# Reshaping a minibinder against topoisomerase IV subunit A

The target was bacterial DNA topoisomerase IV subunit A.

Target sequence: MIGLEQKDAPLMIKVAEPKKKLLVASEQGKGFIVTEEEVMAQTKGGKQILNPGKGKARVCVPVEGDHVAVIGTGRKLLVFPLDQIPDMKRGQGVTLQKYKGGTLSDAKTFTLAEGLSWQMGSKVRLEEDMTPWLGNRAGTGKLPPVGFPRSNVFGEV

Starting minibinder: MSPKRVLLVLPLPPEDNPEEEGLYAYSFEVEPGSIIEIEFPSKVDEKVKKKIKEELKKFGAKVKFIN

Here is the predicted structure of the unmutated complex.
């Protein structure tokens, strides 16, 4: 039971790097890319970056590499180029993945040529060739590689 | 020892809109050896507080949560 729980609420704390970027997304599977400089343009009262609509915020991760993997609670994995996601200052974003049932579970950015990794218990699995899952933003995706966590999250790797 | 700007992003609305769902960003300066007092406008999970303490300890700062 516990090992099947969804990802914890998004949390990021780091030394600010103004030229770095974050990917933020909601349970609806909408998201966008925002620079840390834009995020830091705040008063001490905080600023809404992501408006999740009717759902909750689900993803806040650093942007690294050239591709993103998104996976839903319906266990469909989709990989697409990061350049298909717009830079925005704030808002709801664009559709990253579509769901027939369920919601966005997790997202991870990576370099396609290096492969995609995820945490499996105390171990890290690397899938070196993610081209079978490559598609376009707003697609549905397909079942992940055999052995991918049933929790539908990549973990902190 | 220059202060560092720390970025904090989490689903915690500001005090004047405590019920508005969303992902919110906060930033503040941290000096080594300082005590940083943090007051959240609403209930915050203890795991989040622990993570904030751990990360700010890396910069030589201690965290004191108010309310």
């Amino acid at each position: 039971m516990i090992g099947l729980e969804q990802k914890d609420a998004p949390l990021m704390i780091k030394v600010a790097e103004p030229k770095k970027k974050l990917l933020v997304a909601s349970e609806q599977g909408k998201g966008f890319i925002v620079t840390e400089e834009e995020v830091m343009a705040q008063t001490k009262g905080g600023k809404q970056i992501l408006n999740p609509g009717k759902g909750k915020a689900r993803v806040c991760v650093p942007v690294e590499g050239d591709h993103v993997a998104v996976i839903g609670t319906g266990r469909k994995l989709l990989v697409f180029p990061l350049d298909q996601i717009p830079d925005m200052k704030r808002g709801q974003g664009v559709t990253l993945q579509k769901y027939k049932g369920g919601t966005l579970s997790d997202a991870k950015t990576f370099t396609l040529a290096e492969g995609l990794s995820w945490q499996m218990g105390s171990k890290v699995r690397l899938e070196e060739d993610m081209t079978p899952w490559l598609g376009n933003r707003a697609g549905t995706g397909k079942l992940p590689p055999v052995g991918f966590p049933r929790s539908n999250v990549f973990g902190e790797v | 020892m220059s202060p560092k700007r720390v970025l904090l992003v989490l689903p915690l609305p500001p005090e004047d809109n405590p019920e508005e769902e969303g992902l919110y960003a906060y930033s503040f300066e941290v000096e080594p050896g300082s005590i940083i007092e943090i007051e959240f406008p609403s209930k915050v999970d203890e795991k989040v507080k622990k993570k904030i303490k751990e990360e700010l300890k890396k910069f030589g700062a201690k965290v004191k949560f108010i309310n």

All structures and binding effects described here were computed, and only experiments could confirm them.

## The two strands and their neighboring loops

Round 1 combined L7F and L23V. In the binder's first strand, Leu7 lay against target Glu36 and Val39 and paired its backbone with Lys14. In the second, Leu23 nestled among target Pro10, Val24, Leu50, Ala57 and Cys60. The modelled interaction became much weaker, and the binder could no longer be placed reliably. Crowding at one site or underfilling at the other might have been responsible.

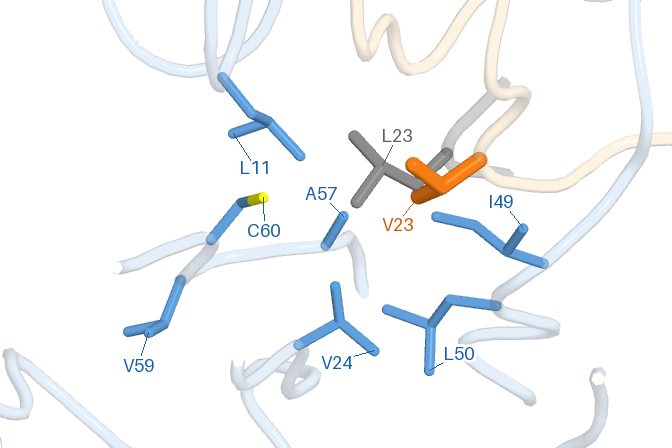
L23V near target Val24, Ile49, Leu50 and Ala57, with the old side chain gray, the new one orange and target residues blue. Each close-up shows one of several predicted models, with close polar atoms joined by dashes; the text counts only contacts that most of the models share.

Round 2 applied R5T and E39D to the starting design. Binder Arg5 touched target Ala16 and Met40, while loop residue Glu39 had no lasting contact. The pair was predicted to improve binding and became the running best. Thr5 kept those contacts, including a backbone hydrogen bond to Ala16, and Asp39 stayed free. Binder Leu7 now also reached target Ala16 and Met40, and binder Glu21 gained a backbone bond to target Gly55. Threonine favors strands and may have steadied this one.

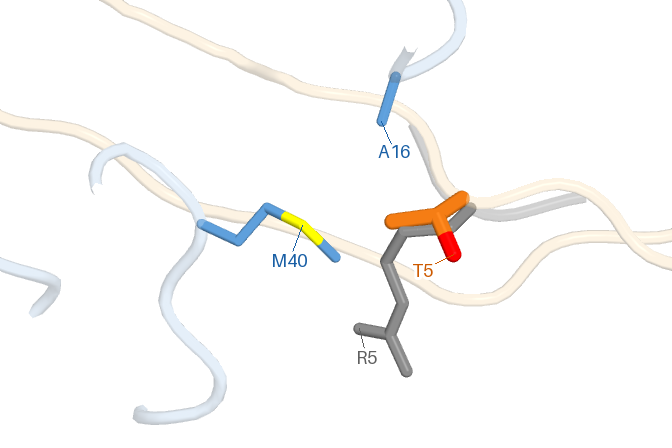
R5T beside target Ala16 and Met40.

Round 3 brought V9I, E20I, S27E and L56F. Binder Val9 rested on target Met12 and Cys60, Glu20 skimmed the target's Pro52–Gly55 loop, Ser27 grazed target Met40, and the helix residue Leu56 made no consistent contact. The modelled interaction got stronger, and all four were carried forward. Ile9 added target Val39, Ile20 settled against Pro52 and Lys54, and Phe56 brushed Ile13. Glu27 lay along target Met40 and Ala41, hydrogen bonding to the latter's backbone. Larger buried surface was a plausible reason, though no single replacement could be credited.

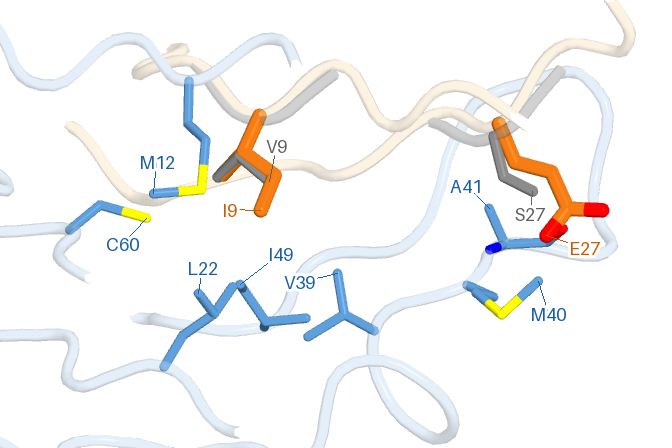
V9I and S27E with target Met12, Val39, Met40, Ala41 and Cys60.

Round 4 tried L7F, L8K, I20D and Y26S. Binder Leu7 contacted target Ala16, Glu36 and Met40, Leu8 met Ile13, Ile20 leaned on Pro52 and Lys54, and Tyr26 covered Gly45 and Gly46. Predicted binding was severely impaired, leaving no trustworthy model of the complex. Placing charges at greasy contacts and removing a ring could both have hurt, and Phe7 was again among the suspects.

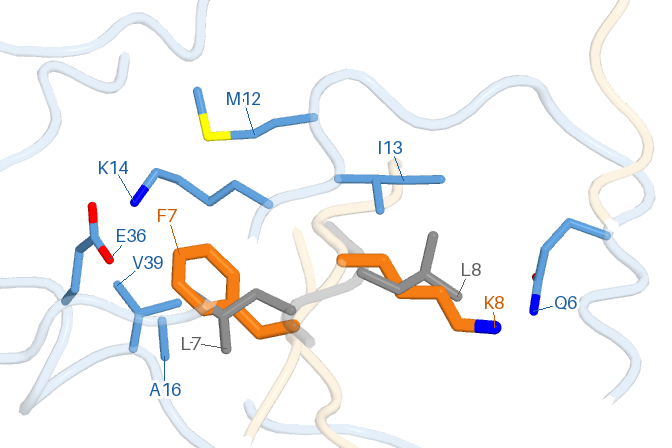
L7F and L8K near target Ile13, Lys14, Ala16 and Glu36.

Round 5 paired L8A with E21V. Binder Leu8 sat against target Ile13, while Glu21 touched target Lys56 and made backbone bonds to Gly55 and Ala57. These replacements were predicted to improve binding and joined the running best. Val21 preserved the loop contacts. Ala8 only grazed the target, but binder Leu10 picked up target Leu11 and Ile13, and binder Ile9 traded target Met12 for Ile49 in its packing. The strand may have reseated, or valine may have favored the extended backbone needed for pairing.

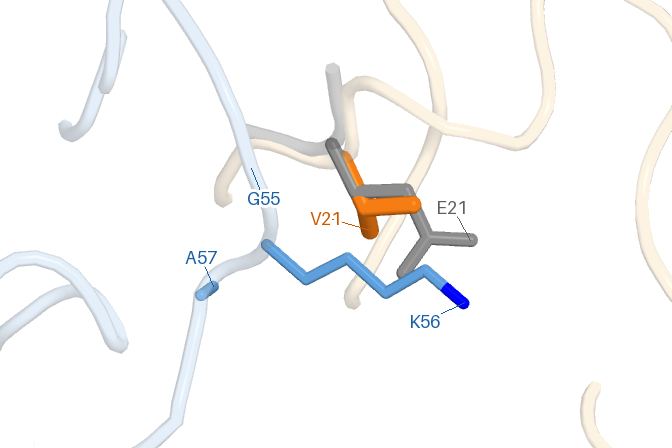
E21V alongside target Gly55, Lys56 and Ala57.

Round 6 made A8V, P11V, L23V and E27H. Binder Ala8 lightly met target Met12 and Ile13, and Pro11 lay against target Ala9, Pro10 and Leu11. Binder Leu23 contacted target Val24, Ile49, Leu50 and Ala57, and Glu27 touched Met40. The modelled interaction weakened sharply. Val8 reached target Ile13 and His27 retained Met40, but Val11 lost the proline's partners and Val23 fell short of target Val24 and Ala57. Those losses probably outweighed the small gain.

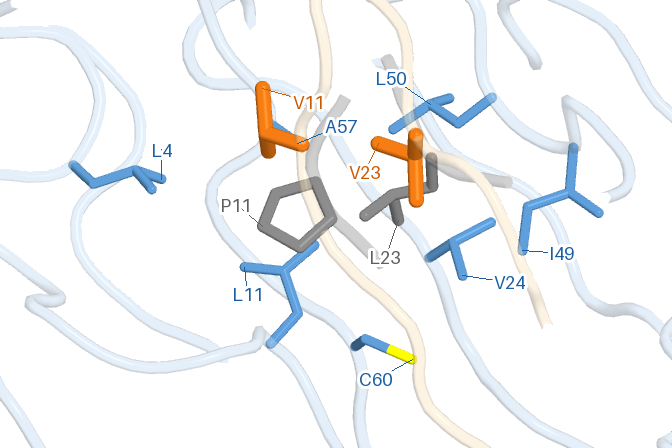
L23V and P11V among target Leu11, Val24, Ile49, Leu50 and Ala57.

## The rim and the helix

Round 7 introduced E29N in the binder's second strand and K53R in its helix, where neither original residue regularly met the target. Predicted binding was essentially unchanged, and the running best stood. Asn29 just brushed target Gln42 and Arg53 remained clear, so both probably faced mostly solvent.

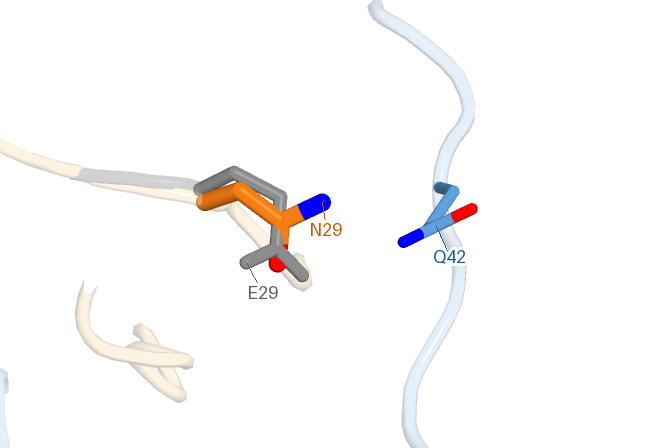
E29N near target Gln42.

Round 8 combined D45P and K51R. Binder Asp45 lay in a loop without stable target contacts, and Lys51 leaned from the helix onto target Leu11. The modelled interaction held about level, and neither replacement was kept. Pro45 stayed off the target, while Arg51 retained Leu11 and hydrogen bonded to the backbone of target Ala9. Such a bond may merely have replaced one to water.

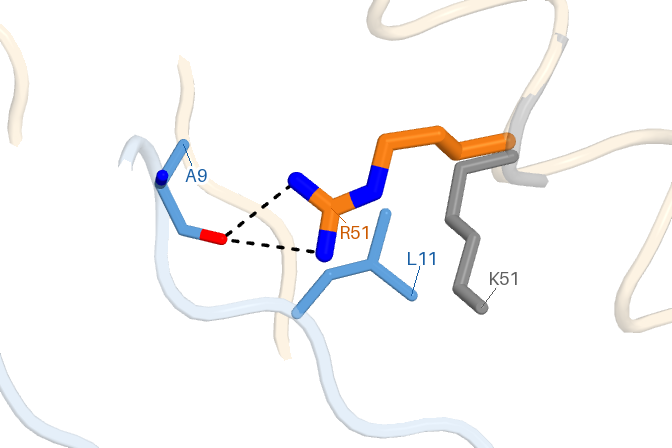
K51R with target Ala9 and Leu11.

Round 9 returned to E29N, now with K57A in the helix. Neither binder Glu29 nor Lys57 had a persistent partner on the target. There was no appreciable change in predicted binding, so the running best remained. Asn29 again grazed target Gln42 and Ala57 of the binder made no contact, suggesting that these charges mattered little.

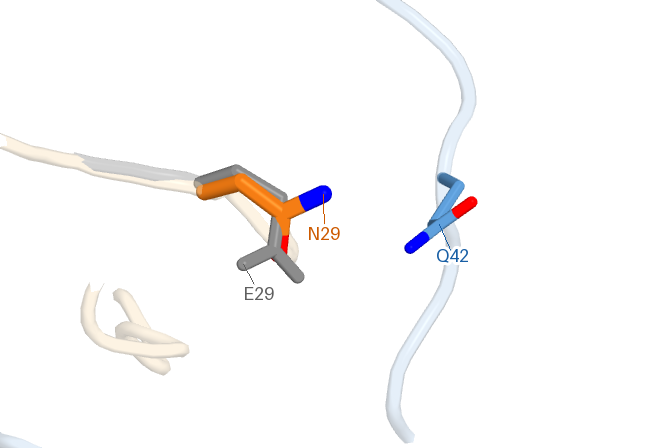
E29N beside target Gln42.

## The strand contacts and flanking loops

Round 10 tested P11A, V21A, L23I and E27K. Binder Pro11 covered target Ala9 through Leu11, Val21 touched Lys56, Leu23 occupied the pocket by Val24 and Ile49, and Glu27 met Met40. The set was predicted to impair binding and was dropped. Ala21 and Lys27 kept the earlier contacts. Ala11 formed a backbone bond to target Pro10 but lost its neighbors, and Ile23 no longer pressed against target Val24 or Ile49. Binder Ile9 also lost target Ile49 and Cys60, pointing to looser hydrophobic packing.

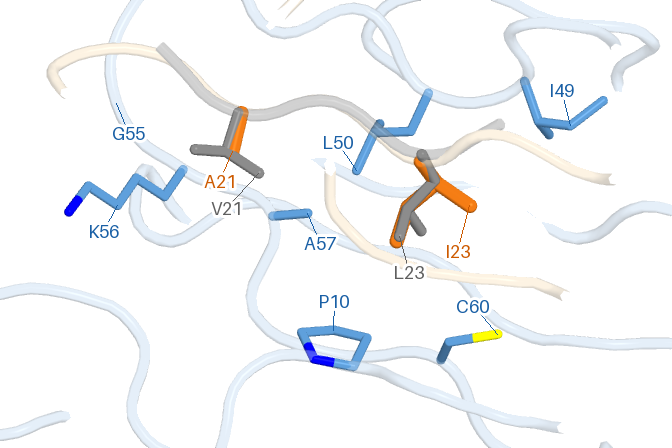
L23I and V21A near target Ile49, Leu50, Gly55, Lys56 and Ala57.

Round 11 placed S34D and F40P in binder loops, at positions without sustained target contact. The modelled interaction was far weaker. Neither new residue engaged the target, yet binder Pro11 lost target Ala9 and Pro10, and binder Val21 lost its bond to target Gly55. A new salt bridge from binder Lys51 to target Glu156 did not compensate. Local contacts offered no explanation, but swapping phenylalanine for proline might have disturbed the binder's fold.

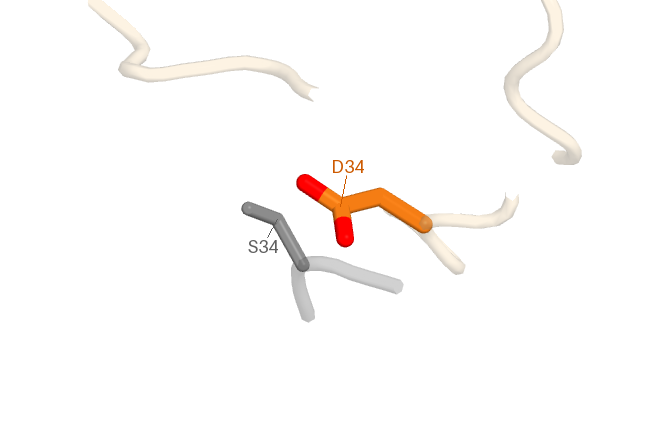
S34D, with no target residue close enough to be drawn.

Round 12 comprised L10F, P14T, L23Y and A25M. Binder Leu10 touched target Leu11 and Ile13, Pro14 skimmed Gln48, Leu23 sat in its pocket, and Ala25 faced Val39. A large impairment of binding was predicted. Tyr23 extended to target Val59 and Cys60 and hydrogen bonded to the Pro10 backbone, while Met25 added target Met40 and Ile49. Phe10 lost target Leu11, and Thr14 remained peripheral. The extra bulk may have strained the strand pairing despite the wider contact.

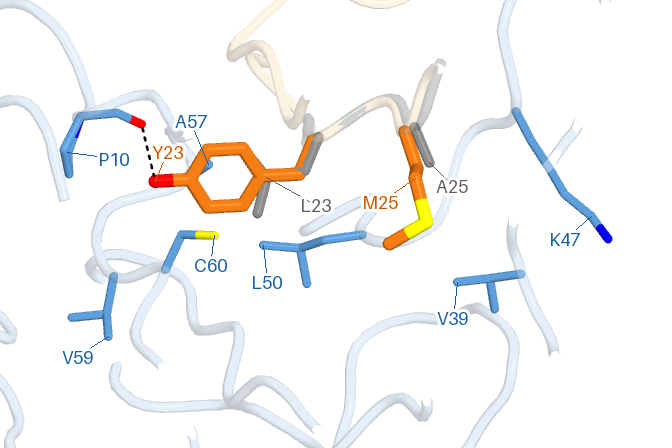
L23Y and A25M among target Pro10, Val39, Leu50, Val59 and Cys60.

Round 13 joined L23I to Y26W. Binder Leu23 contacted target Val24, Ile49, Leu50 and Ala57. Binder Tyr26 lay across target Lys44 through Gly46, hydrogen bonding to the Gly45 backbone. The modelled interaction got considerably weaker. Ile23 gained target Pro10 but, along with binder Ile9, lost its packing against target Ile49. Trp26 bonded to the backbone of target Lys44 instead. Altered shape at either site could have spoiled a close fit.

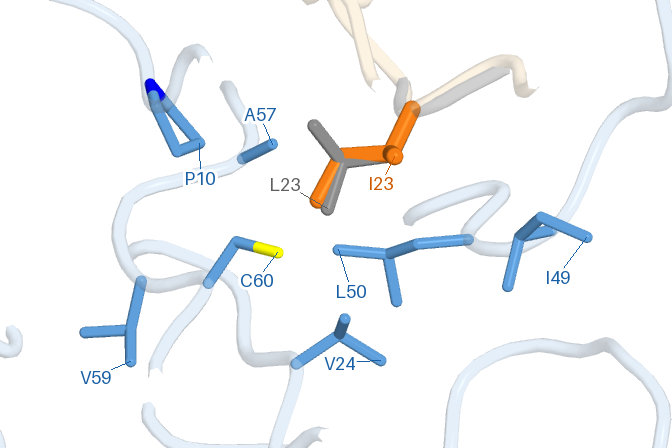
L23I with target Pro10, Val24, Ile49, Leu50 and Ala57.

Round 14 made L7K, L10F, E19M and A25G. Binder Leu7 lay among target Ala16, Glu36 and Met40, Leu10 met Leu11 and Ile13, Glu19 brushed Gly55 and Lys56, and Ala25 touched Val39. Together they were predicted to impair binding greatly, and no dependable binding arrangement emerged. Lysine may have suited the largely nonpolar site poorly despite nearby target Glu36, and glycine could have loosened the second strand.

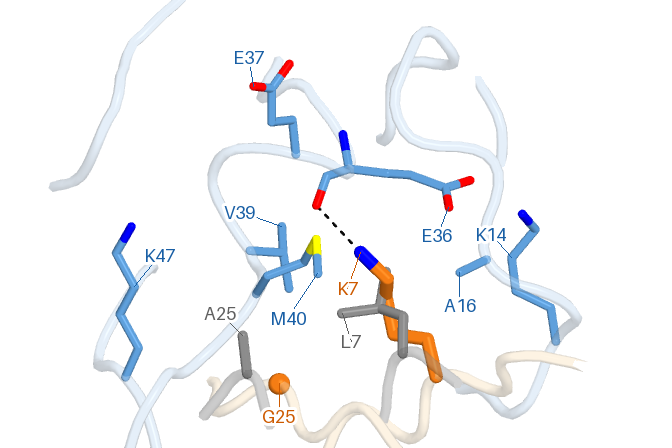
L7K and A25G near target Ala16, Glu36, Val39, Met40 and Lys47.

Round 15 involved P11L and D39Y. Binder Pro11 rested on target Ala9, Pro10 and Leu11, while Asp39 grazed target Lys44 and Gly45. The modelled interaction lost much of its strength. Tyr39 settled against target Lys44, and the new leucine contacted target Leu11 and Ala57 but not Ala9 or Pro10. Binder Leu10 and Lys51 both lost target Leu11. Proline's rigid ring may have been organizing this end of the interface.

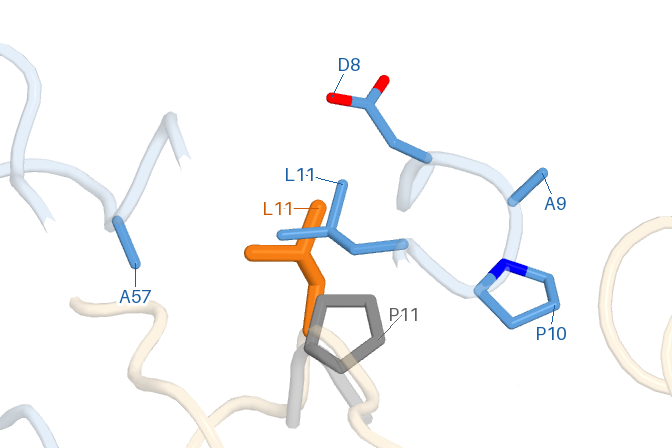
P11L beside target Ala9, Pro10, Leu11 and Ala57.

## The second strand, its loop and the helix face

Round 16 combined L23M, A25V, E27Y and I52Y. Binder Leu23 filled the pocket by target Val24, Ala25 touched Val39, Glu27 met Met40, and the helix residue Ile52 rested on Ile13. Predicted binding was markedly impaired, and the binder shifted on the target. Met23 added target Leu11 and Cys60, Val25 added Ile49, and Tyr27 kept Met40. Tyr52 left target Ile13 for Pro10 and the Asp8 backbone, while binder Leu10 lost its former partners. The larger side chains may have forced a poorer seating.

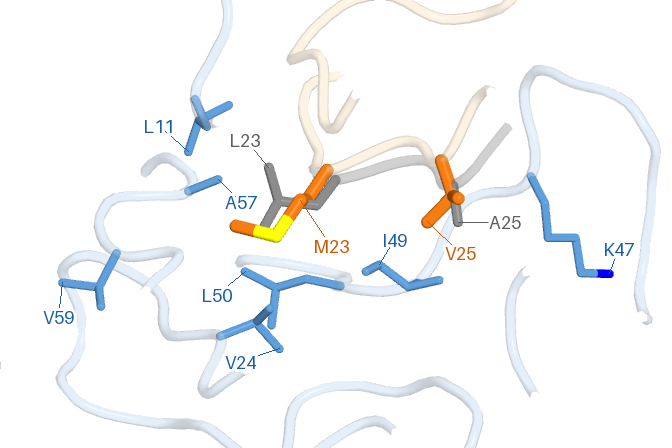
L23M and A25V near target Leu11, Val24, Lys47, Ile49 and Leu50.

Round 17 paired V21E with F59Y. Binder Val21 touched target Lys56 and bonded through its backbone to Gly55 and Ala57, and Phe59 lay against target Lys14 and Val15. The modelled interaction became far weaker. Tyr59 kept its contacts and added a hydrogen bond to the Val15 backbone, but Glu21 left the target's Gly55–Ala57 segment and bonded to Gln48. Glutamate had paired with that segment before round 5, so it may simply have held the loop there less reliably than valine.

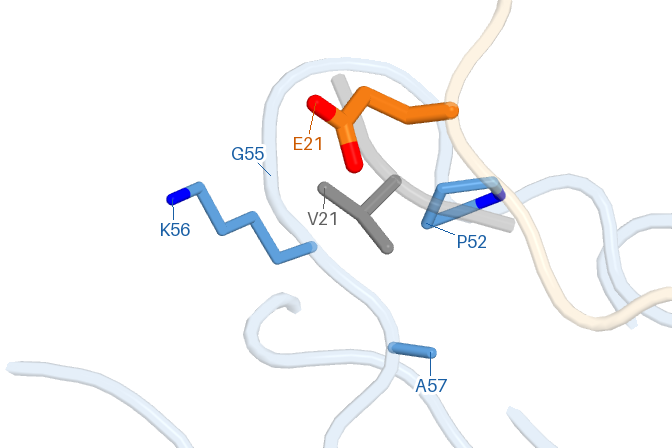
V21E near target Pro52, Gly55, Lys56 and Ala57.

## The complex and its interface

The best design overall came from round 5 and carried R5T, L8A, V9I, E20I, E21V, S27E, E39D and L56F. Its interface was modelled with confidence, and its predicted binding was far stronger than the starting design's.

Final sequence: MSPKTVLAILPLPPEDNPEIVGLYAYEFEVEPGSIIEIDFPSKVDEKVKKKIKEEFKKFGAKVKFIN

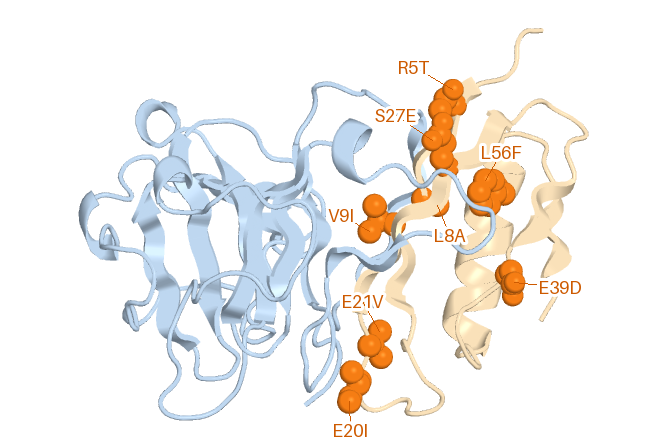
The whole final complex, with the target pale blue, the binder pale orange and side chains that differ from the start as orange spheres.

The predictions favored a binder that paired its backbone with the target along both strands. Binder Thr5, Leu7 and Ile9 bonded to target Ala16, Lys14 and Met12, respectively. Binder Val21 paired with target Gly55 and Ala57, Leu23 with Ile49 and Leu50, and Ala25 with Lys47.

Around these bonds, the models preferred closely fitted nonpolar side chains: leucine at binder positions 7, 10 and 23, isoleucine at 9 and 20, valine at 21, and small alanines at 8 and 25. They also favored rigid Pro11 against target Ala9 through Leu11, and Tyr26 over the target's glycine pair. From the helix, binder Ile52, Phe56 and Phe59 covered target Ile13 through Val15.

Every variant that replaced binder Leu7, Leu10, Pro11, Leu23, Ala25 or Tyr26 had weaker predicted binding, although none of these replacements was tested alone. The predictions therefore argued against extra bulk or buried charge in the strand contacts, and for caution with loop changes that could disturb the fold. The changes tried at binder positions 29, 45, 51, 53 and 57 were tolerated but brought no predicted gain.